We start with a nanobody modelled against a TfoX/Sxy family transcriptional regulator of competence genes from Microbacteriaceae. Every structure and outcome here is a computational prediction, and none comes from an assay.

The target: MSTSPGTVQFIEDQLGTLAIRTAAMFGEYGIYCDEKIVGLICDDTLFIKPSDAAAELFARTEPAPPYPGAKLYRRVPGEALEDREWLQEAVQATADALPTPPPKKPRTPRGAA

The starting nanobody: QVQLQESGGGLVQAGGSLRLSCTASGRTEDLIAMGWFRQAPGKEREFVATVYTSGGPADYADSVKGRFTISRDNAKNTVYLQMNSLKPEDTAVYYCAALVEDEDDDDEFEAYWGQGTQVTVSS

A model of the two together, with the target as the first chain:
């Protein structure tokens, strides 16, 4: 189970208008929008966190665990991944539905609006 | 919060075999995966193999498929790497790694690393 750097770059390029950050972890990647973790990239596949707010957008996705034993995320099929407008809408809606993260050492300053 | 202890490295001739082991201790109830990475001098650390605590198939780097086998002893929180048909390019420090779910949650993950064990394959 690993994700190639090329897959990560493709996903970042598709989301280029959003405030996206990826972070490598144990051969896979976390993907952040507005500094909120919105999903995982595992085995060259994007999985977006489920939310009620983005439920209509998730019609094109399937429930699946990103790795064995994980809770269900929304697996993004290749054709949806190539739909730039849909992907950006789905990722931004997911970030908007997540709570503001607590202050973190030393990468995220506290309290700014 | 997780400590990893590797063993089994050493010097071996090309074509030979070694078996590495790694035992996790500490707060192991949140372990998701254990695996192996390696780093040759002057190179970036690279993925070798991983296995999940909940089961499922092991995953391998293309460079070791068919030669290396990772296995897990669930009762001991121990993973093994059986390295067969070793080549000089397998020479590296091998690091055991463990992936745990972050206690601060939101599905964040944290990796823990062993100190490494040297594997040297002579031609």
């Amino acid at each position: 189970m690993s994700t190639s750097p090329g897959t990560v770059q493709f996903i970042e390029d598709q989301l280029g208008t959003l405030a996206i950050r990826t972070a490598a972890m144990f051969g896979e990647y976390g993907i952040y929008c507005d500094e909120k973790i919105v999903g995982l990239i595992c085995d060259d596949t994007l999985f977006i966190k489920p939310s009620d707010a983005a439920a209509e957008l998730f019609a094109r996705t399937e429930p699946a665990p990103p790795y064995p034993g994980a809770k269900l995320y929304r697996r993004v099929p290749g054709e949806a991944l190539e739909d730039r407008e849909w992907l950006q809408e789905a990722v931004q809606a997911t970030a908007d539905a997540l709570p503001t993260p607590p202050p973190k050492k030393p990468r995220t300053p506290r309290g700014a609006a | 919060q997780v400590q990893l202890q590797e063993s089994g490295g050493g010097l071996v001739q090309a074509g030979g075999s070694l078996r590495l082991s790694c035992t996790a201790s500490g707060r192991t109830e949140d372990l998701i995966a254990m695996g192996w990475f390696r780093q040759a001098p002057g190179k970036e650390r690279e993925f070798v193999a991983t296995v999940y605590t909940s089961g499922g198939p092991a995953d391998y780097a293309d460079s070791v498929k068919g030669r290396f086998t990772i296995s897990r002893d669930n009762a001991k929180n121990t993973v093994y790497l059986q390295m067969n048909s070793l080549k000089p390019e397998d020479t590296a420090v091998y690091y055991c790694a463990a992936l745990v779910e972050d206690e601060d949650d939101d599905d964040e993950f944290e990796a823990y690393w062993g100190q490494g064990t040297q594997v040297t394959v002579s031609s």

Numbering runs sequentially along each chain, with no antibody scheme. The binder gathers Ala33, Phe37, Thr50, Ala97 and Leu99 around the target's Phe26. Its Ile32 and Tyr52 rest against target Tyr67, while its Ser54 and Asp59 hydrogen-bond to the target's backbone. In CDR3, Phe109 lies against target Met25, Leu40 and Tyr67, and the binder's Asp107 and Glu108 form salt bridges with target Lys71 and Lys104, respectively.

## Design 1

We give the binder proline in place of Gly56, isoleucine in place of Leu99 and arginine in place of Phe109. The modelled interface deteriorates, and no reliable pose emerges. Putting a charge in Phe109's hydrophobic site is a plausible cause, though we cannot separate the substitutions.

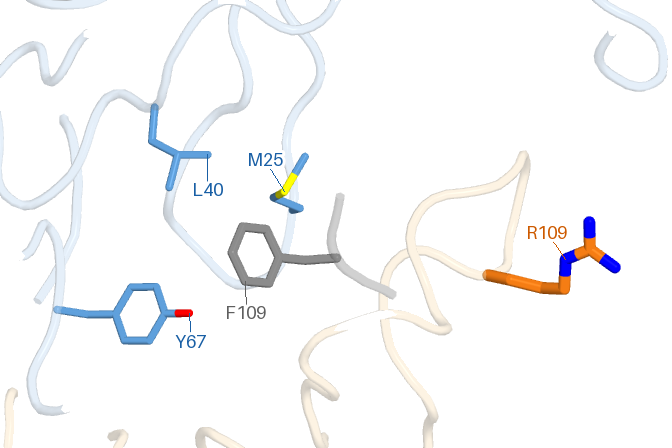
Arginine in place of Phe109, laid onto the earlier pose, with the old side chain gray, the new one orange, and target Met25, Leu40 and Tyr67 blue. Throughout, dashed lines are the polar contacts of just the one model drawn; the text counts only contacts that most of the models share.

## Design 2

Next come alanine in place of Ile32, lysine in place of Gly56, serine in place of Asp59 and leucine in place of Glu108. The set is computed to be unfavorable, with the binder's placement uncertain. Leucine cannot keep the salt bridge to target Lys104, and alanine may fall short of target Tyr67.

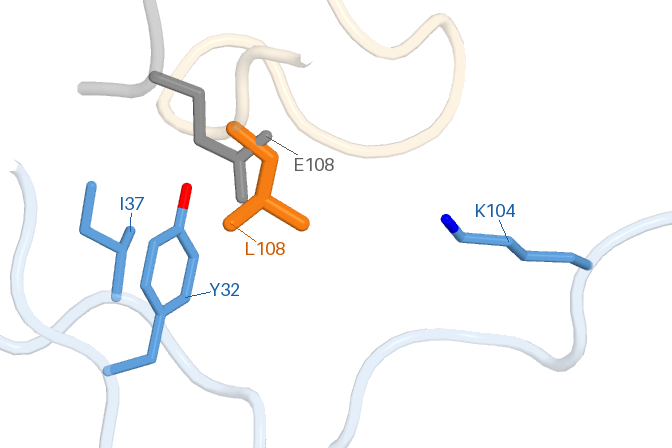
Leucine in place of Glu108, with target Tyr32, Ile37 and Lys104.

## Design 3

With tryptophan in place of Ile32, isoleucine in place of Ser54, leucine in place of Ala98 and tyrosine in place of Glu108, the modelled interface deteriorates. There is no dependable pose to inspect. Every new side chain is larger, so crowding along target Tyr67 to Gly69 is one possibility.

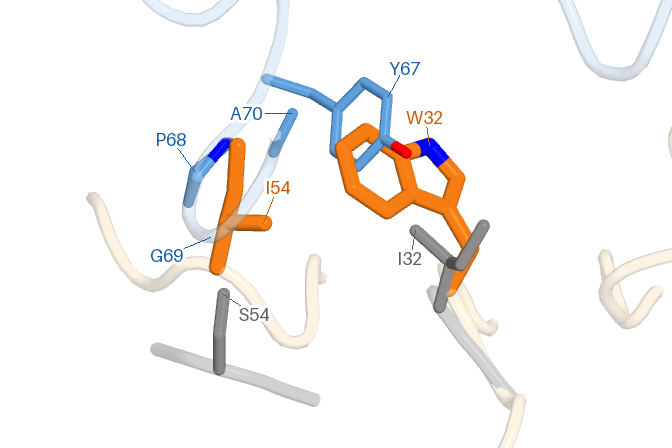
Isoleucine in place of Ser54 and tryptophan in place of Ile32, laid onto the earlier pose beside target Tyr67 to Ala70.

## Design 4

Now take glutamate in place of Gly35, serine in place of Gly55, aspartate in place of Gly56 and arginine in place of Phe109. This is computed to be unfavorable and leaves the pose unresolved. The original glycines graze target Phe26 or Pro68, nonpolar surfaces that probably offer little to an acidic group.

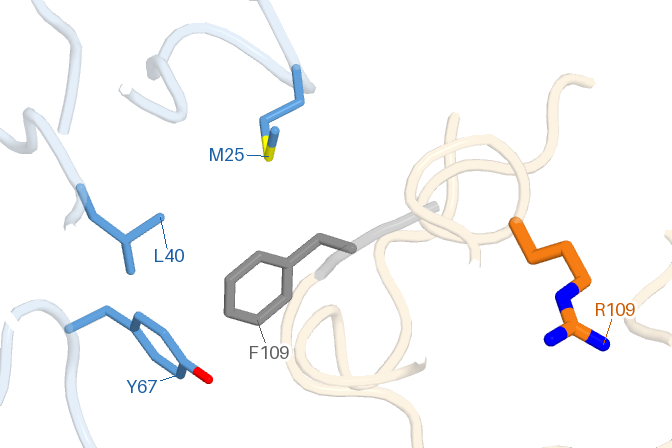
Arginine in place of Phe109, overlaid on the earlier pose with target Met25, Leu40 and Tyr67.

## Design 5

Here we have valine in place of Ala98, phenylalanine in place of Leu99, asparagine in place of Asp107 and tyrosine in place of Phe109. The modelled interface deteriorates. The new contacts are uncertain, but asparagine lacks the charge that pairs with target Lys71, and phenylalanine might crowd target Phe26.

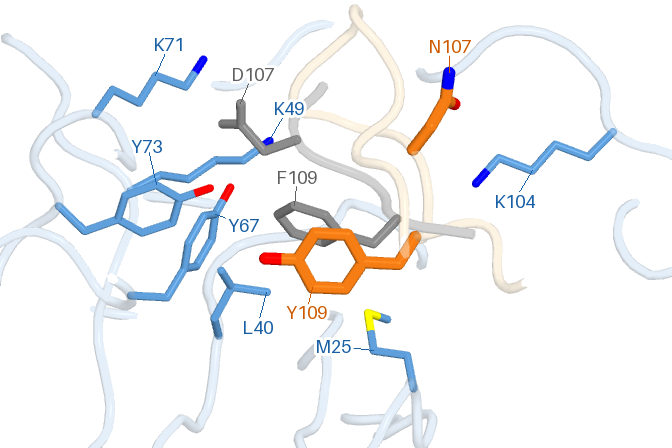
Asparagine in place of Asp107 and tyrosine in place of Phe109, laid onto the earlier pose near target Met25, Lys49, Tyr67 and Lys71.

## Design 6

Tyrosine in place of Ser54, glutamate in place of Asp59 and arginine in place of Leu99 are together computed to be unfavorable. The binder cannot be placed with confidence. Its Leu99 meets the ring of target Phe26, where a long, charged side chain may fit poorly.

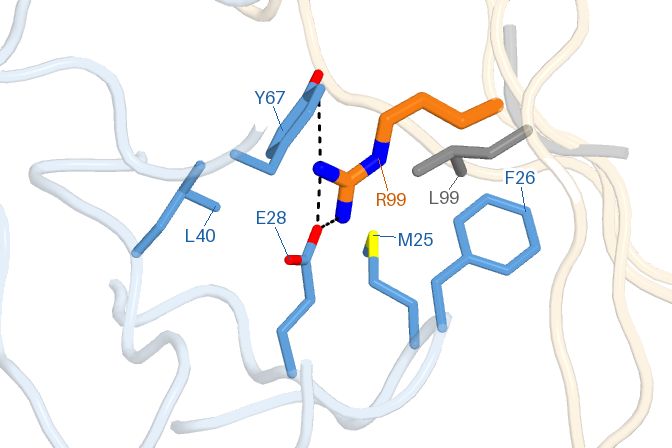
Arginine in place of Leu99, with target Met25, Phe26 and Glu28.

## Design 7

What about proline in place of Phe109, alone? The modelled interface deteriorates and has no clear pose, so the starting nanobody remains the best design so far. In this setting, the small proline ring presumably cannot replace phenylalanine's reach across target Met25, Leu40 and Tyr67.

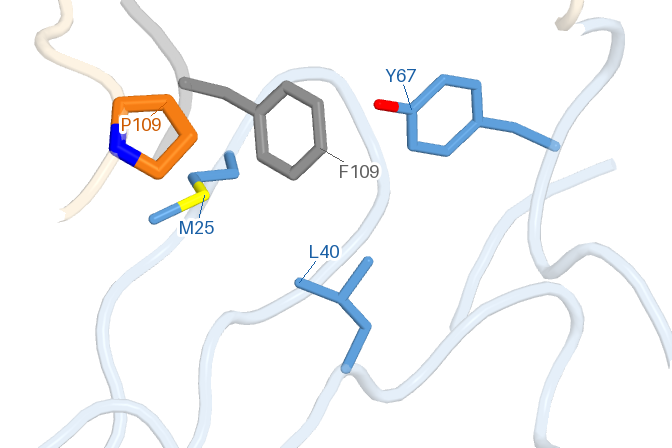
Proline in place of Phe109, with target Met25, Leu40 and Tyr67.

## Design 8

With arginine in place of Asp105, the modelled interface improves greatly. The aspartate has no steady partner, whereas arginine lies along target Pro101, Pro102 and Lys104 and hydrogen-bonds to the backbone of that Pro102. Its length and hydrogen-donating tip seem to suit this proline-rich stretch, outweighing a lost backbone hydrogen bond between binder Asp106 and target Lys49. We carry Arg105 forward.

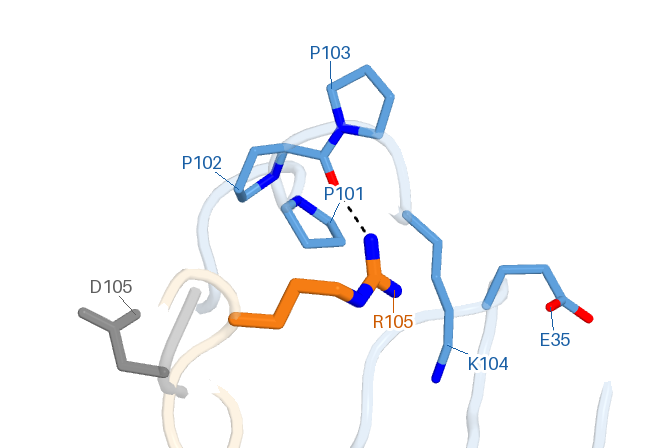
Arginine in place of Asp105, with the old binder laid onto the new pose beside target Pro101 to Lys104.

## Design 9

We add serine in place of Tyr52, alanine in place of Ser54, serine in place of Asp59 and aspartate in place of Ala111. The combination is computed to be unfavorable. The shortened CDR2 residues lose their contacts with target Met1, Tyr67, Pro68 and Gly69. The new aspartate only brushes the target, apparently too little to compensate.

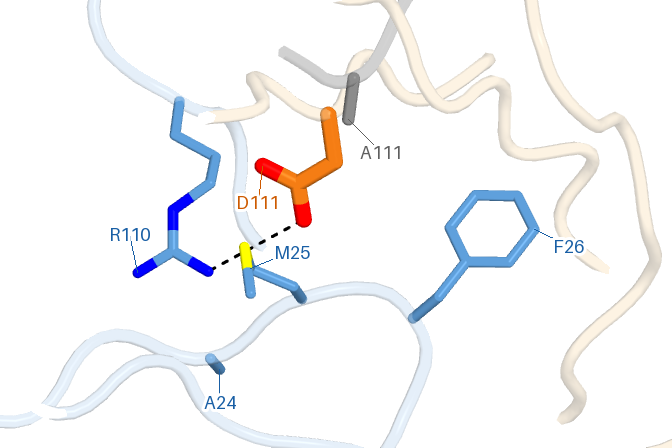
Aspartate in place of Ala111, with target Ala24, Met25, Phe26 and Arg110.

## Design 10

Consider valine in place of Ile32, alanine in place of Ser54 and aspartate in place of Ala111. The modelled interface improves. Valine keeps the contact with target Tyr67, alanine trades hydrogen bonds for packing against target Pro68, and the previously idle position 111 gains a salt bridge and a backbone hydrogen bond with target Arg107. All three stay, which suggests that design 9 suffers from losing the binder's Tyr52, Asp59 or both.

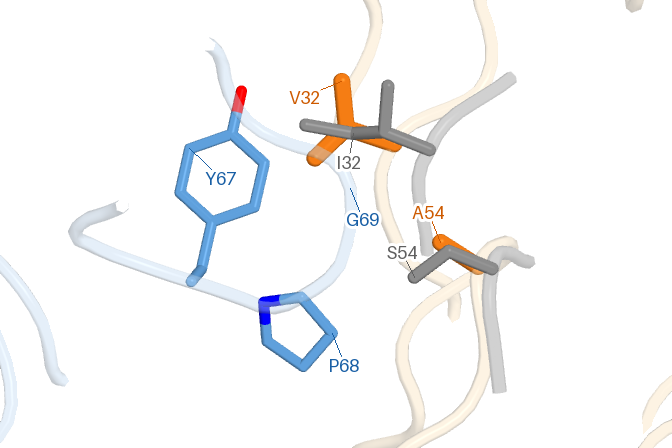
Alanine in place of Ser54 and valine in place of Ile32, with target Tyr67, Pro68 and Gly69.

## Design 11

With tyrosine in place of Arg105, proline in place of Phe109 and glutamate in place of Asp111, the modelled interface deteriorates sharply. The pose shifts, and tyrosine sits by target Pro50, Lys71 and Tyr73 instead of the proline-rich stretch. Proline retains only target Met25, and glutamate loses target Arg107. New contacts elsewhere in CDR3 apparently cannot make up for this.

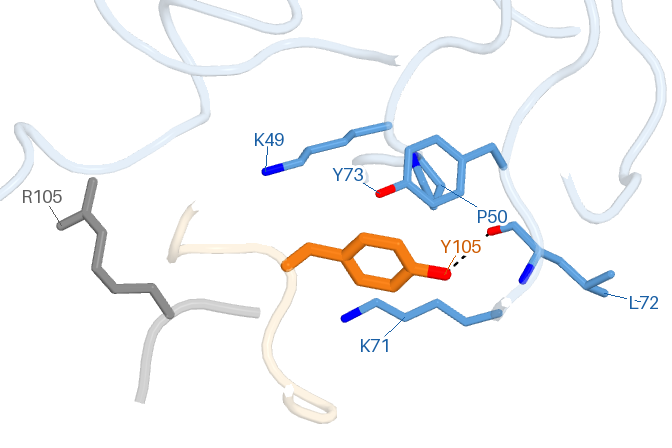
Tyrosine in place of Arg105, with the old binder laid onto the new pose near target Lys49, Pro50 and Lys71 to Tyr73.

## Design 12

Next are valine in place of Asp104, isoleucine in place of Arg105, asparagine in place of Asp106 and tryptophan in place of Phe109. They are computed to be strongly unfavorable and yield no trustworthy pose. Removing the side chains that bond to target Lys105 and Pro102 probably contributes.

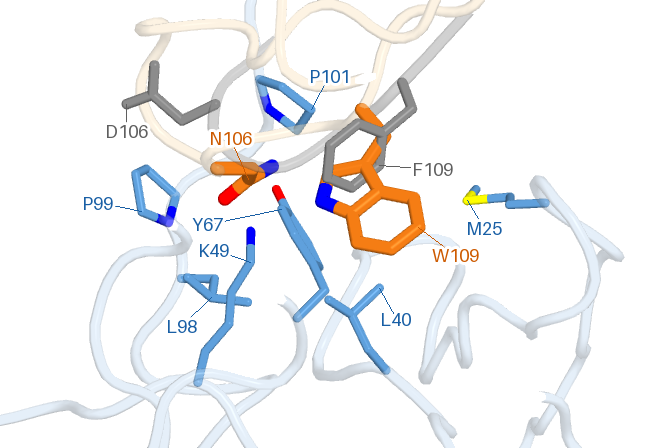
Tryptophan in place of Phe109 and asparagine in place of Asp106, with target Met25, Leu40, Lys49, Tyr67 and Pro99.

## Design 13

This design has proline in place of Val32, asparagine in place of Leu99, glutamate in place of Asp104 and glutamate in place of Phe109. The modelled interface deteriorates severely. With the pose in doubt, we can only infer that polar groups are poor partners for target Phe26, Met25 and Leu40.

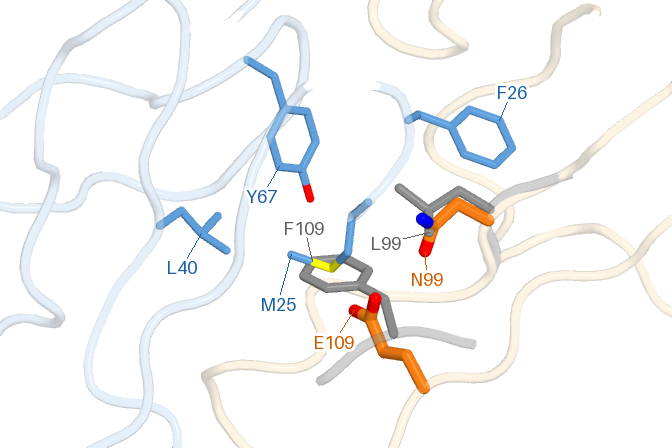
Glutamate in place of Phe109 and asparagine in place of Leu99, laid onto the earlier pose with target Met25, Phe26, Leu40 and Tyr67.

## Design 14

Valine in place of Tyr52, tyrosine in place of Leu99, lysine in place of Glu101 and tyrosine in place of Asp104 are computed to be highly unfavorable. No convincing arrangement emerges. The salt bridge to target Lys105 cannot survive, and packing at target Phe26, Tyr67 and Pro68 may suffer too.

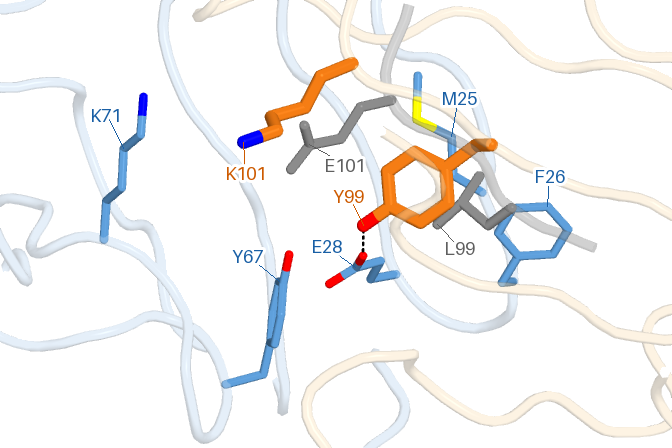
Tyrosine in place of Leu99 and lysine in place of Glu101, with target Phe26, Glu28, Tyr67 and Lys71.

## Design 15

And asparagine in place of Asp106, by itself? The modelled interface deteriorates, leaving design 10 the best design so far. Where aspartate makes only glancing contact, asparagine hydrogen-bonds with target Lys49 and Pro99. However, other binder residues lose their hold on target Pro68, Pro101 and Lys105, which may outweigh the local gain.

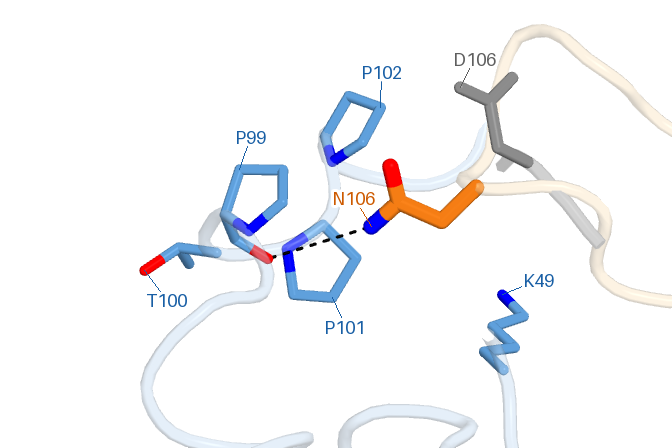
Asparagine in place of Asp106, with target Lys49 and Pro99 to Pro102.

## Design 16

Now we combine valine in place of Pro57, leucine in place of Ala98, asparagine in place of Asp106 and proline in place of Phe109. The modelled interface improves, and all four are kept. In a shifted pose, valine gains contact with target Pro68, asparagine bonds to target Lys49 and Pro99, and proline settles against target Met25, Ile37 and Leu40. Leucine, like the alanine before it, only skims target Phe26.

Position 109 gives up target Tyr67, which now hydrogen-bonds to binder Glu101, and the framework's Phe37 and Phe47 reach target Gly27 and Met1. The proline and asparagine are each unfavorable when tried alone, so their fit seems to depend on the surrounding sequence and pose.

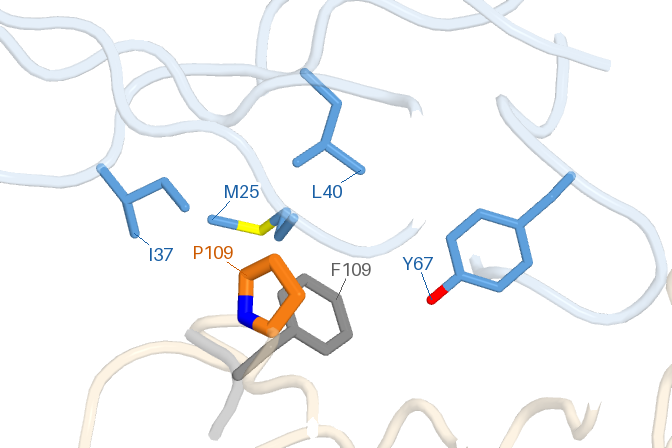
Proline in place of Phe109, with target Met25, Ile37, Leu40 and Tyr67.

## Design 17

Arginine in place of Val100 leaves the modelled interface essentially unchanged. Neither side chain engages the target steadily, and design 16 remains the best design so far.

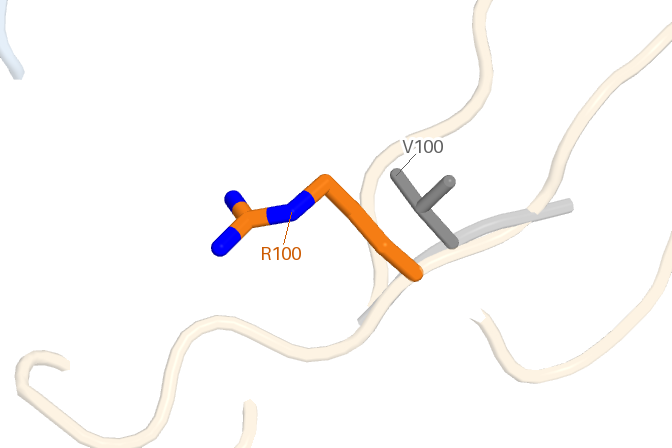
Arginine in place of Val100, with no target residue near enough to draw.

## Design 18

Take serine in place of Glu29, threonine in place of Ala58, arginine in place of Val100 and valine in place of Glu101. The set is computed to be favorable and is kept. The contacts do not explain why: positions 29, 58 and 100 have no steady partner before or after, position 101 loses its hydrogen bond to target Tyr67, and binder Glu108 stops packing against target Ile37.

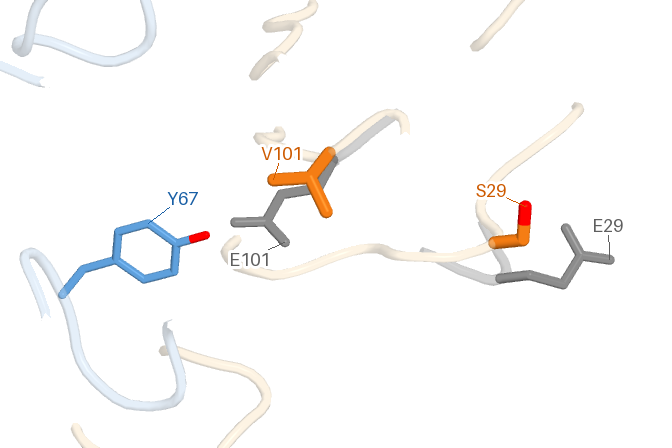
Valine in place of Glu101 and serine in place of Glu29, with target Tyr67.

## The resulting nanobody

Design 18 is the best overall, with a modelled interface greatly improved over the start.

Its sequence: QVQLQESGGGLVQAGGSLRLSCTASGRTSDLVAMGWFRQAPGKEREFVATVYTAGGVTDYADSVKGRFTISRDNAKNTVYLQMNSLKPEDTAVYYCALLRVDEDRNDEPEDYWGQGTQVTVSS

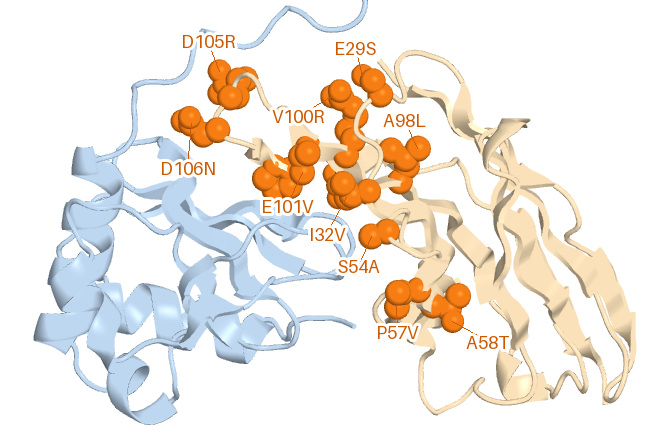
The whole final complex, with the target pale blue, the binder pale orange and side chains that differ from the start as orange spheres.

So what does this target want? The predictions favor a largely nonpolar cradle for its Phe26, built from the binder's Ala33, Phe37, Thr50, Ala97 and Leu99. They favor hydrophobic and aromatic cover for target Tyr67 and Pro68, supplied by binder Val32, Tyr52 and Val57, with binder Asp59 bonding to the backbone of target Met1.

In CDR3, the clearest predicted gain is arginine at 105, reaching the target's proline-rich stretch. Around it, the favored design has aspartate at 107 for target Lys71, glutamate at 108 for target Tyr32, and aspartate at 111, which ends up bonding to the backbone of target Phe26. Position 109 suits a nonpolar residue against target Met25 and Leu40, although proline there and asparagine at 106 are favored only as part of a combination.

The predictions argue against charge at binder positions 99 or 109, trimming Tyr52 and Asp59 together, and giving up Arg105, with the caution that each of these warnings comes from designs carrying several substitutions.